The target is a Rieske domain-containing protein from a mollusc.

Target sequence: MAQSTSEKRPVKKSERSSPLTDKIRARLSCDNLTLIWRPIGHYQELAKRRCQRIFAKPGKEYDLALFYHEMTFYVMSAWCTHMGGPLYEGEIEDYKGSCHVMCPWHAFMFDLKTGTNDIGLKQEVYPVKIEEGTVYVMYKYDLALHPFI

Starting antibody Fv, with its heavy and light chains each numbered sequentially: VH: DVQLQESGPSLVKPSQTLSLTCSVTGDSVSSGLWSWIRKFPGNRLEYMGFVSGRGRTLYNPSLKSRISITRDTSKNQYYLDLNSVTTEDTATYYCANLHRGYWGQGTLVTVSA VL: DIVLTQSPATLSVTPGNSVSLSCRASQSVDKFLHWYQQKSHESPRLLIKYASELESGIPSRFSGSGSGTDFTLSINSVETEDFGMYFCQQVNSRVSTFGGGTKLEIK

Co-folded model of the target and the binder:
């Protein structure tokens, strides 16, 4: 798959400050804390699960859901915009000609490519690439397969 | 065409376990949310819970630890077990998959000595 | 639990007339409310989903409106096949709940 986005510079360490000030500073310091390709693991290991949680350094509200379907990886925010259901515990279905994840709480379905839903709910989706076997996600925070701490 | 069919005893004695089977044809229980819903005398409906195709469950807190919903993907069935029943558990029990629009025909279970 | 209160409990109507059935929620359910019809000896049948979306195959004389806590099911020009029970269901909490029902009967 051709990749059009370039990698960003390494993240700069943040100064000690209040949570709100940190958010403002991160927004203003885009090259240091903004979208870059974050590695999350090797594709062969990640492909073993159809749905899984990816942990984000700032806390669970920033966690992502990784999906694997038909040899393709997709990433969206982890929490259903309806009531916060964990999409990484959902099920992947073909629906209206496109692949969707079904939230395990109320069965709302989100298109894996667009994050859109029939009734106007929307999940934020993130670009994914594979480079030399490593899967990357374009994201502004450090990611891991296990909780930070 | 998809069919859901409840089966099990129509009479259960108090303190026993009510056990029902939902047999599914035309779709697979290995995906989706597979629910049990009951209708009491007087037409009150109660959502009891579901099991997902991946085996995850969600139960109505009013049933506490009395309820268990399980599935067997090789038989394409899912089950309701309701422990320690009383006469207040007398109802028509439906299996259903609400997001796909499937309902069983319902089976009346009477709890009586 | 989110309590849904349906009114009236019974509604008598002459075929050809129009009716409205009310469902009120104890707290907001946004648009996450469905309407069902259930005739004697039958399973519930979905009529309206998400407050106002007509289910495929349901006659256009049925319509739904409302959001938040106040919802209405309307039947324009009731037909004899419409008599039976009507239930609302909310899907805005971990565990869904149903209203107590409205019986629509011939006057």
């Amino acid at each position: 798959m051709a990749q059009s986005t370039s990698e960003k510079r390494p993240v700069k360490k943040s100064e000690r400050s209040s949570p709100l000030t940190d958010k403002i500073r991160a927004r203003l310091s885009c090259d240091n804390l903004t979208l870059i390709w974050r590695p999350i693991g090797h594709y062969q290991e990640l492909a073993k699960r159809r749905c899984q949680r990816i942990f984000a350094k700032p806390g669970k509200e920033y966690d992502l859901a990784l999906f694997y379907h038909e040899m393709t990886f997709y990433v969206m925010s982890a929490w259903c915009t309806h009531m916060g259901g964990p999409l990484y515990e959902g099920e992947i279905e073909d629906y209206k000609g496109s692949c969707h994840v079904m939230c395990p709480w109320h069965a709302f379905m989100f298109d894996l490519k667009t994050g859109t839903n029939d009734i106007g709910l929307k999940q934020e989706v993130y670009p994914v690439k594979i480079e030399e076997g490593t899967v990357y996600v374009m994201y502004k925070y450090d990611l891991a397969l296990h909780p930070f701490i | 065409d998809v069919q859901l069919q409840e089966s099990g005893p129509s009479l259960v004695k108090p303190s026993q376990t009510l056990s029902l089977t939902c047999s599914v044809t035309g779709d697979s229980v290995s995906s989706g949310l597979w629910s049990w819903i009951r209708k009491f005398p007087g037409n009150r409906l109660e959502y009891m819970g579901f099991v997902s195709g991946r085996g995850r469950t969600l139960y109505n807190p009013s049933l506490k630890s009395r309820i268990s919903i399980t599935r067997d993907t090789s038989k394409n069935q899912y089950y309701l077990d309701l422990n320690s029943v009383t006469t207040e558990d007398t109802a028509t029990y439906y299996c259903a998959n609400l997001h796909r629009g499937y309902w069983g025909q319902g089976t009346l279970v009477t709890v009586s000595a | 639990d989110i309590v849904l209160t349906q009114s009236p409990a019974t509604l008598s109507v002459t075929p050809g007339n129009s009716v409205s059935l009310s469902c009120r929620a104890s707290q907001s359910v946004d648009k996450f409310l469905h309407w069902y019809q259930q005739k004697s000896h039958e399973s519930p049948r979905l009529l309206i989903k998400y407050a106002s979306e007509l289910e495929s195959g349901i006659p256009s004389r049925f319509s739904g409106s409302g959001s938040g806590t106040d919802f209405t099911l309307s039947i324009n020009s009731v037909e004899t096949e419409d008599f039976g029970m009507y239930f609302c269901q909310q899907v805005n909490s971990r565990v869904s709940t149903f209203g107590g029902g409205t019986k629509l009967e011939i006057k």

All structures and binding effects here are computed, and none has been measured.

What does light R94K do in CDR-L3, where the arginine rests against the target's W105?

Prediction: The mutation is harmless, with computed binding about level. Lysine also lies against W105, while light K31 stops packing against the target's I119. One long, positive side chain seems able to stand in for the other. The starting design remains the parent sequence.

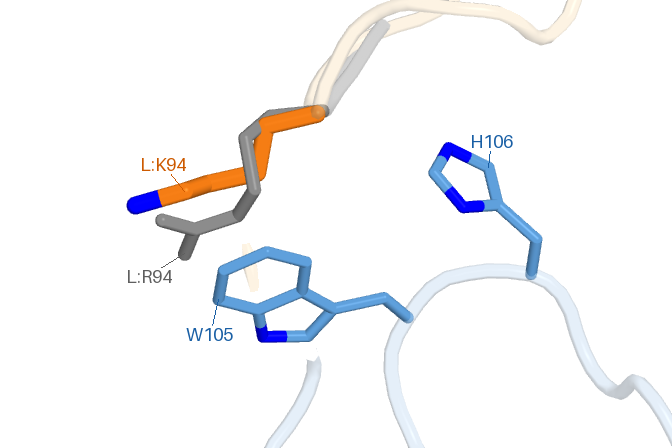
Light R94K near target W105 and H106, with the old side chain in gray, the new one in orange and target residues in blue. Here and below, any dashes link polar atoms that lie close in one sampled model; the text follows the consensus of the predictions, so the two can differ.

What happens when heavy R100H is combined with light S93T? Heavy R100, in CDR-H3, forms a salt bridge with target E93, and light S93, in CDR-L3, hydrogen-bonds through its backbone to target H106.

Prediction: The pair is very harmful and is dropped. No reliable bound structure emerges. A shorter, mostly neutral histidine would struggle to keep the salt bridge, but the effect of the threonine cannot be separated out.

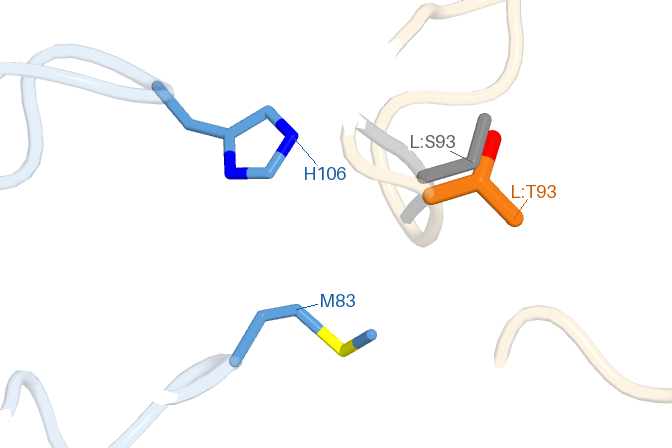
Light S93T with target M83 and H106.

How does heavy L33I fare? This CDR-H1 leucine sits against target M102, P104 and A107.

Prediction: Computed binding goes down, so leucine stays. Isoleucine keeps P104 and A107 but loses M102. Branching closer to the backbone probably fits this nonpolar patch less well, even though the size is unchanged.

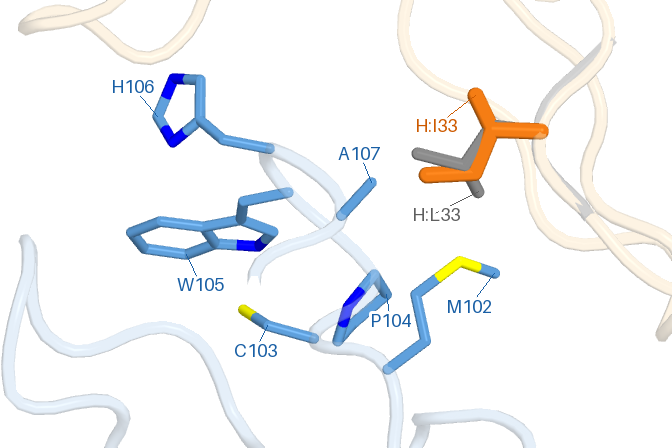
Heavy L33I beside the target stretch from M102 to A107.

What follows from heavy S52N, at a CDR-H2 serine that only grazes target E91?

Prediction: Binding is stronger in the model, and this candidate becomes the parent sequence. Asparagine packs against E91, although heavy R54 gives up its backbone hydrogen bond to that residue. The larger polar side chain probably fills space that serine leaves empty.

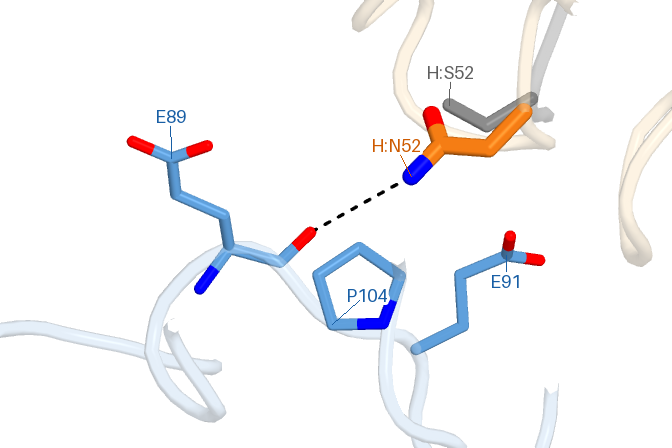
Heavy S52N with target E89, E91 and P104.

What is the effect of light R94E, which reverses the charge of the residue lying against target W105?

Prediction: The mutation is harmful and is not kept. Glutamate still touches W105, so the contacts alone do not explain the decline. The electron-rich face of a tryptophan generally favors a positive neighbor, which would fit lysine being tolerated while glutamate is not.

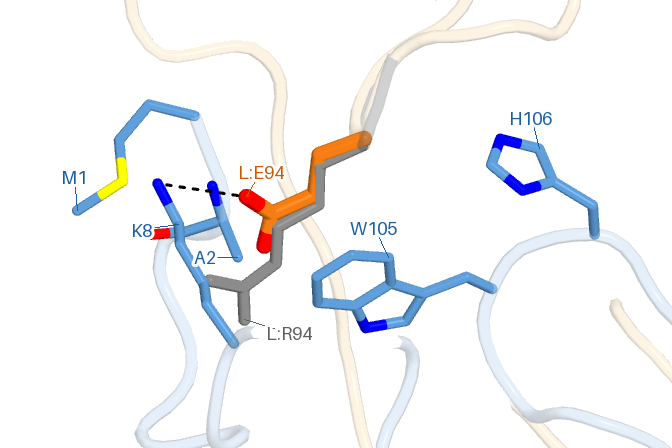
Light R94E with target W105, H106 and the N-terminal residues M1, A2 and K8.

How does the interface respond to heavy G32D? This CDR-H1 glycine makes a backbone hydrogen bond to target E91.

Prediction: Computed binding falls sharply, and glycine is retained. The hydrogen bond survives, and aspartate even adds contact with target M102. The likely cost is a negative charge close to E91, perhaps along with strain in a loop that suits glycine.

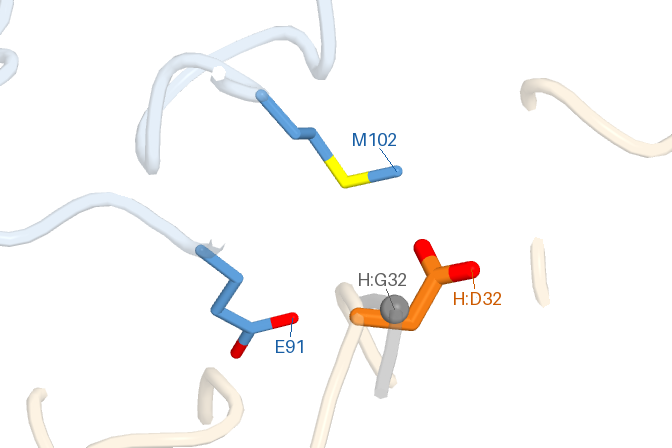
Heavy G32D with target E91 and M102.

What comes of heavy H99V in CDR-H3, where the histidine leans on target M102 and A107?

Prediction: Binding is much weaker in the model, and the parent sequence is unchanged. Valine touches A107 but no longer reaches M102. A short, branched side chain apparently cannot cover the surface that the flat ring does.

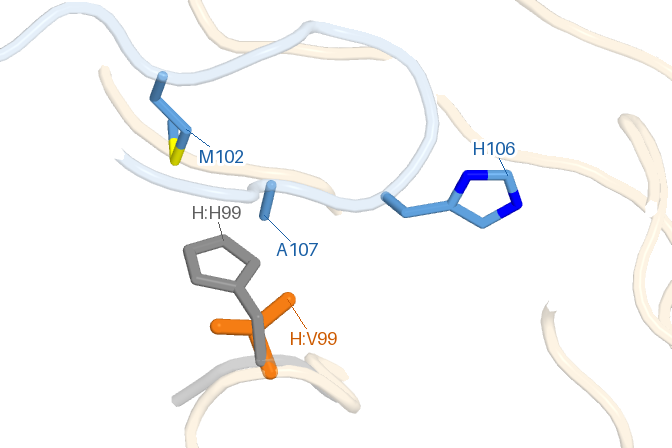
Heavy H99V with target M102, H106 and A107.

What do heavy R56Y and light N92H do together? Heavy R56, in CDR-H2, starts out in a salt bridge with target E89 but hardly touches it in the current parent sequence. Light N92, in CDR-L3, hydrogen-bonds to target H82.

Prediction: The pair is helpful, and both mutations join heavy S52N in the parent sequence. Tyrosine spreads across target P86, E89, P104 and W105 and hydrogen-bonds to W105. Histidine packs against target M83, and the backbone hydrogen bond of light V91 shifts from H82 to H106. Aromatic rings suit proline and tryptophan surfaces, so the tyrosine is a plausible contributor, but neither mutation is tested alone.

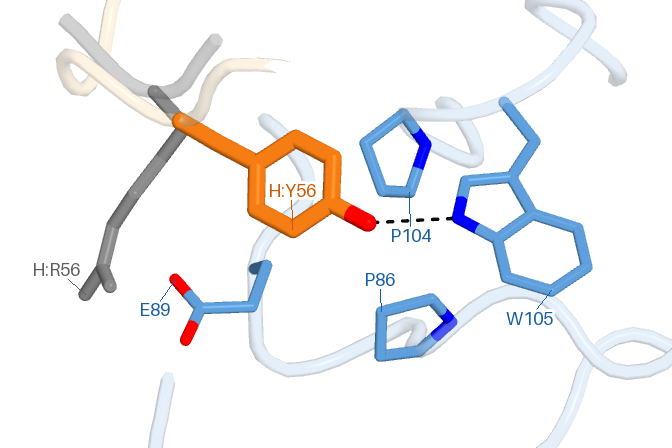
Heavy R56Y with target P86, E89, P104 and W105.

What does light S93G change, at the serine whose backbone hydrogen-bonds to target H106?

Prediction: Computed binding hardly moves, and the parent sequence keeps serine. Glycine makes the same backbone bond, which suggests that the serine side chain adds little. Elsewhere, light F32 picks up contact with target I119, and light V91 loses its bond to H106.

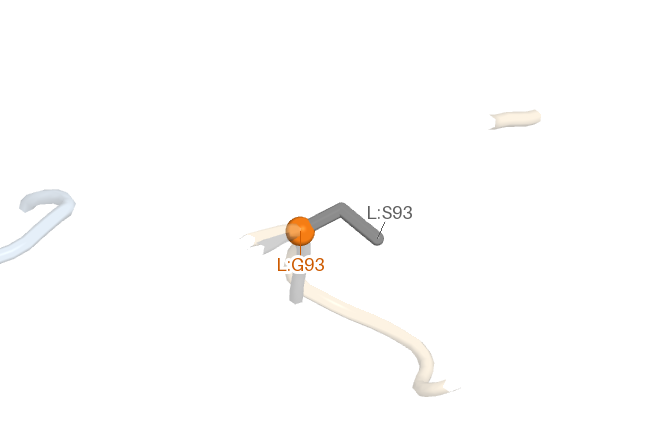
Close-up of light S93G, with no target residue near enough to be drawn.

How does heavy H99E fare in place of the ring that meets target M102 and A107?

Prediction: The mutation is very harmful and is discarded. The complex cannot be modelled with confidence, so its contacts are unknown. Burying a charge against these nonpolar residues is probably costly, and glutamate, like valine, lacks the ring's flat surface.

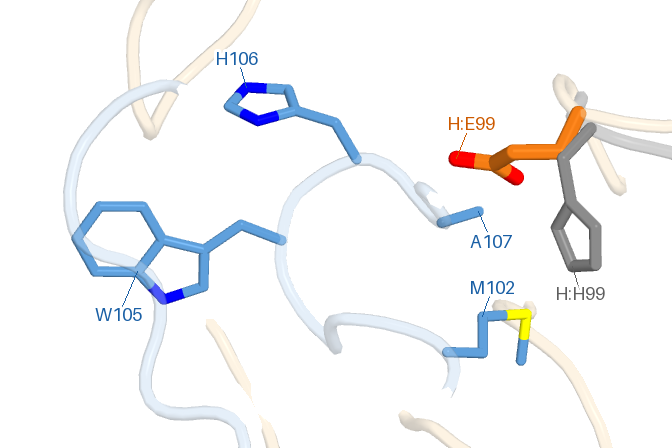
Heavy H99E overlaid on the parent sequence's pose, with target M102, W105, H106 and A107.

What does light R94K do on the current parent sequence, where the arginine still rests against target W105?

Prediction: This time computed binding goes up, and lysine is carried forward. It keeps the W105 contact and the positive charge, while light V91 loses its backbone bond to H106. These contacts do not explain the gain. Heavy Y56 now also touches W105, so the changed surroundings may be why a previously harmless mutation is predicted to help.

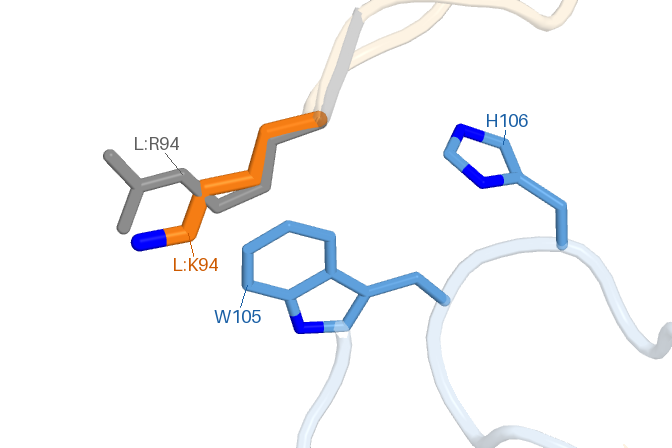
Light R94K with target W105 and H106.

What results from heavy L33F, at the leucine that now contacts target M102 and P104?

Prediction: Binding is far weaker in the model, so leucine stays. Phenylalanine keeps those contacts and adds A107, and light V91 regains its bond to H106. Extra contact evidently need not mean a better fit. Taken with the isoleucine result, this suggests a site sensitive to shape, which the bulky ring may crowd.

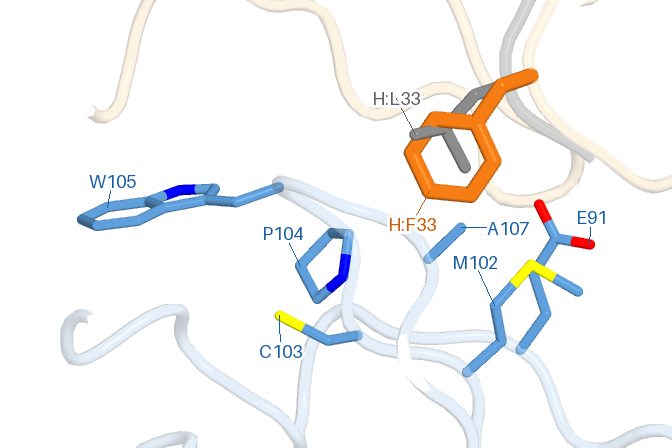
Heavy L33F with target E91, M102, P104, W105 and A107.

What happens with light K31I and light Y50K together? K31, in CDR-L1, hydrogen-bonds to the backbone of target I119, and Y50, in CDR-L2, lies against target F108 and I119.

Prediction: Computed binding drops steeply, and neither mutation is kept. No dependable binding arrangement is found. Isoleucine has no side-chain donor for the hydrogen bond, and lysine replaces a ring with a charge beside a nonpolar patch. Either or both could be responsible.

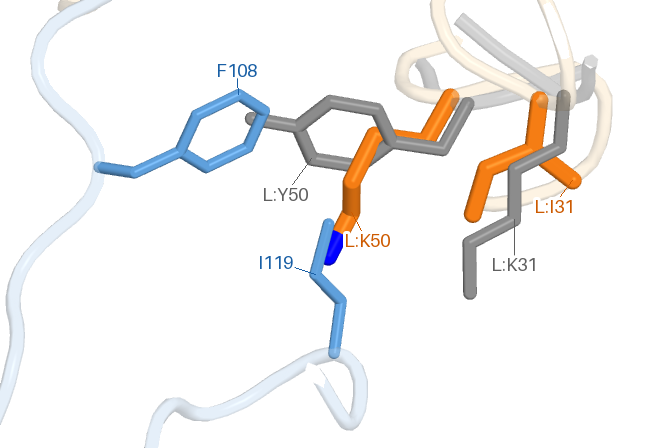
Light K31I and Y50K overlaid on the parent sequence's pose, with target F108 and I119.

What is the effect of heavy Y56M with light S93H? The tyrosine covers target P86, E89, P104 and W105 and hydrogen-bonds to W105, while the serine's backbone bonds to target H106.

Prediction: The combination is very harmful, and the parent sequence stands. Methionine reaches only P104. Heavy F50 also loses contact with P104, and heavy N52 loses both its packing on E91 and a hydrogen bond to the E89 backbone. Light H93 keeps the bond to H106. The lost contacts point toward the missing tyrosine, although the histidine may contribute.

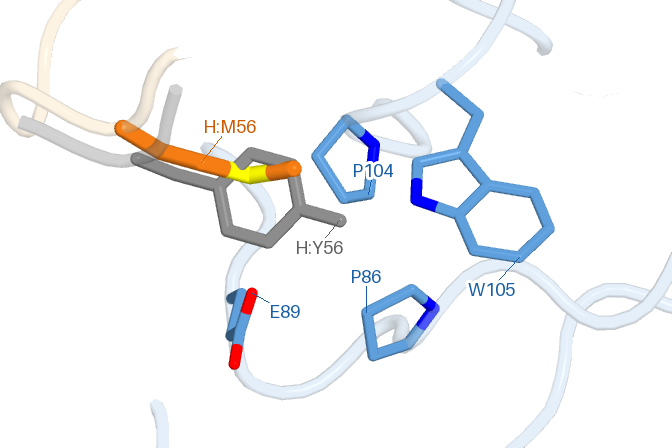
Heavy Y56M with target P86, E89, P104 and W105.

The best design overall carries heavy S52N and R56Y with light N92H and R94K. Its predicted binding is far stronger than that of the starting design, and its interface is modelled with confidence.

Final sequence: VH: DVQLQESGPSLVKPSQTLSLTCSVTGDSVSSGLWSWIRKFPGNRLEYMGFVNGRGYTLYNPSLKSRISITRDTSKNQYYLDLNSVTTEDTATYYCANLHRGYWGQGTLVTVSA VL: DIVLTQSPATLSVTPGNSVSLSCRASQSVDKFLHWYQQKSHESPRLLIKYASELESGIPSRFSGSGSGTDFTLSINSVETEDFGMYFCQQVHSKVSTFGGGTKLEIK

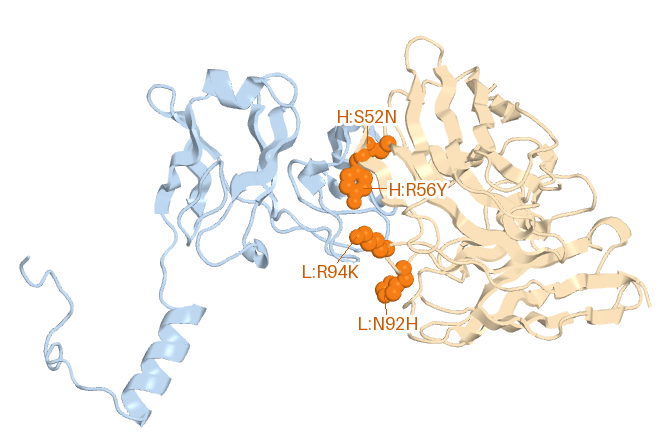
The whole final complex, with the target in pale blue, the binder in pale orange and the side chains that differ from the start as orange spheres.

Along the target's acidic stretch from E89 to E93, the predictions favor polar and positive partners. Heavy N52 fits against E91, heavy R100 pairs with E93, and heavy R54 hydrogen-bonds to the backbone of C51, Y88 and G90, though R54 itself is never varied. Heavy G32 and G53 bond to E91 through their backbones, and aspartate is best avoided at heavy 32.

Around target M102, P104 and A107, they favor a close match in shape: leucine at heavy 33 over isoleucine or phenylalanine, and histidine at heavy 99 over valine or glutamate. Target W105 appears best served by tyrosine at heavy 56 and a positive residue at light 94, preferably lysine in the final setting, with glutamate disfavored.

Elsewhere on the light chain, the best predicted design places H92 against target H82 and M83, the rings of F32 and Y50 against F108 and I119, and K31 at the I119 backbone. Light 93 works through its backbone and tolerates glycine. Support for heavy Y56 and R100 and light K31, Y50 and H92 comes from paired mutations, so the predictions favor keeping them without establishing what each contributes alone.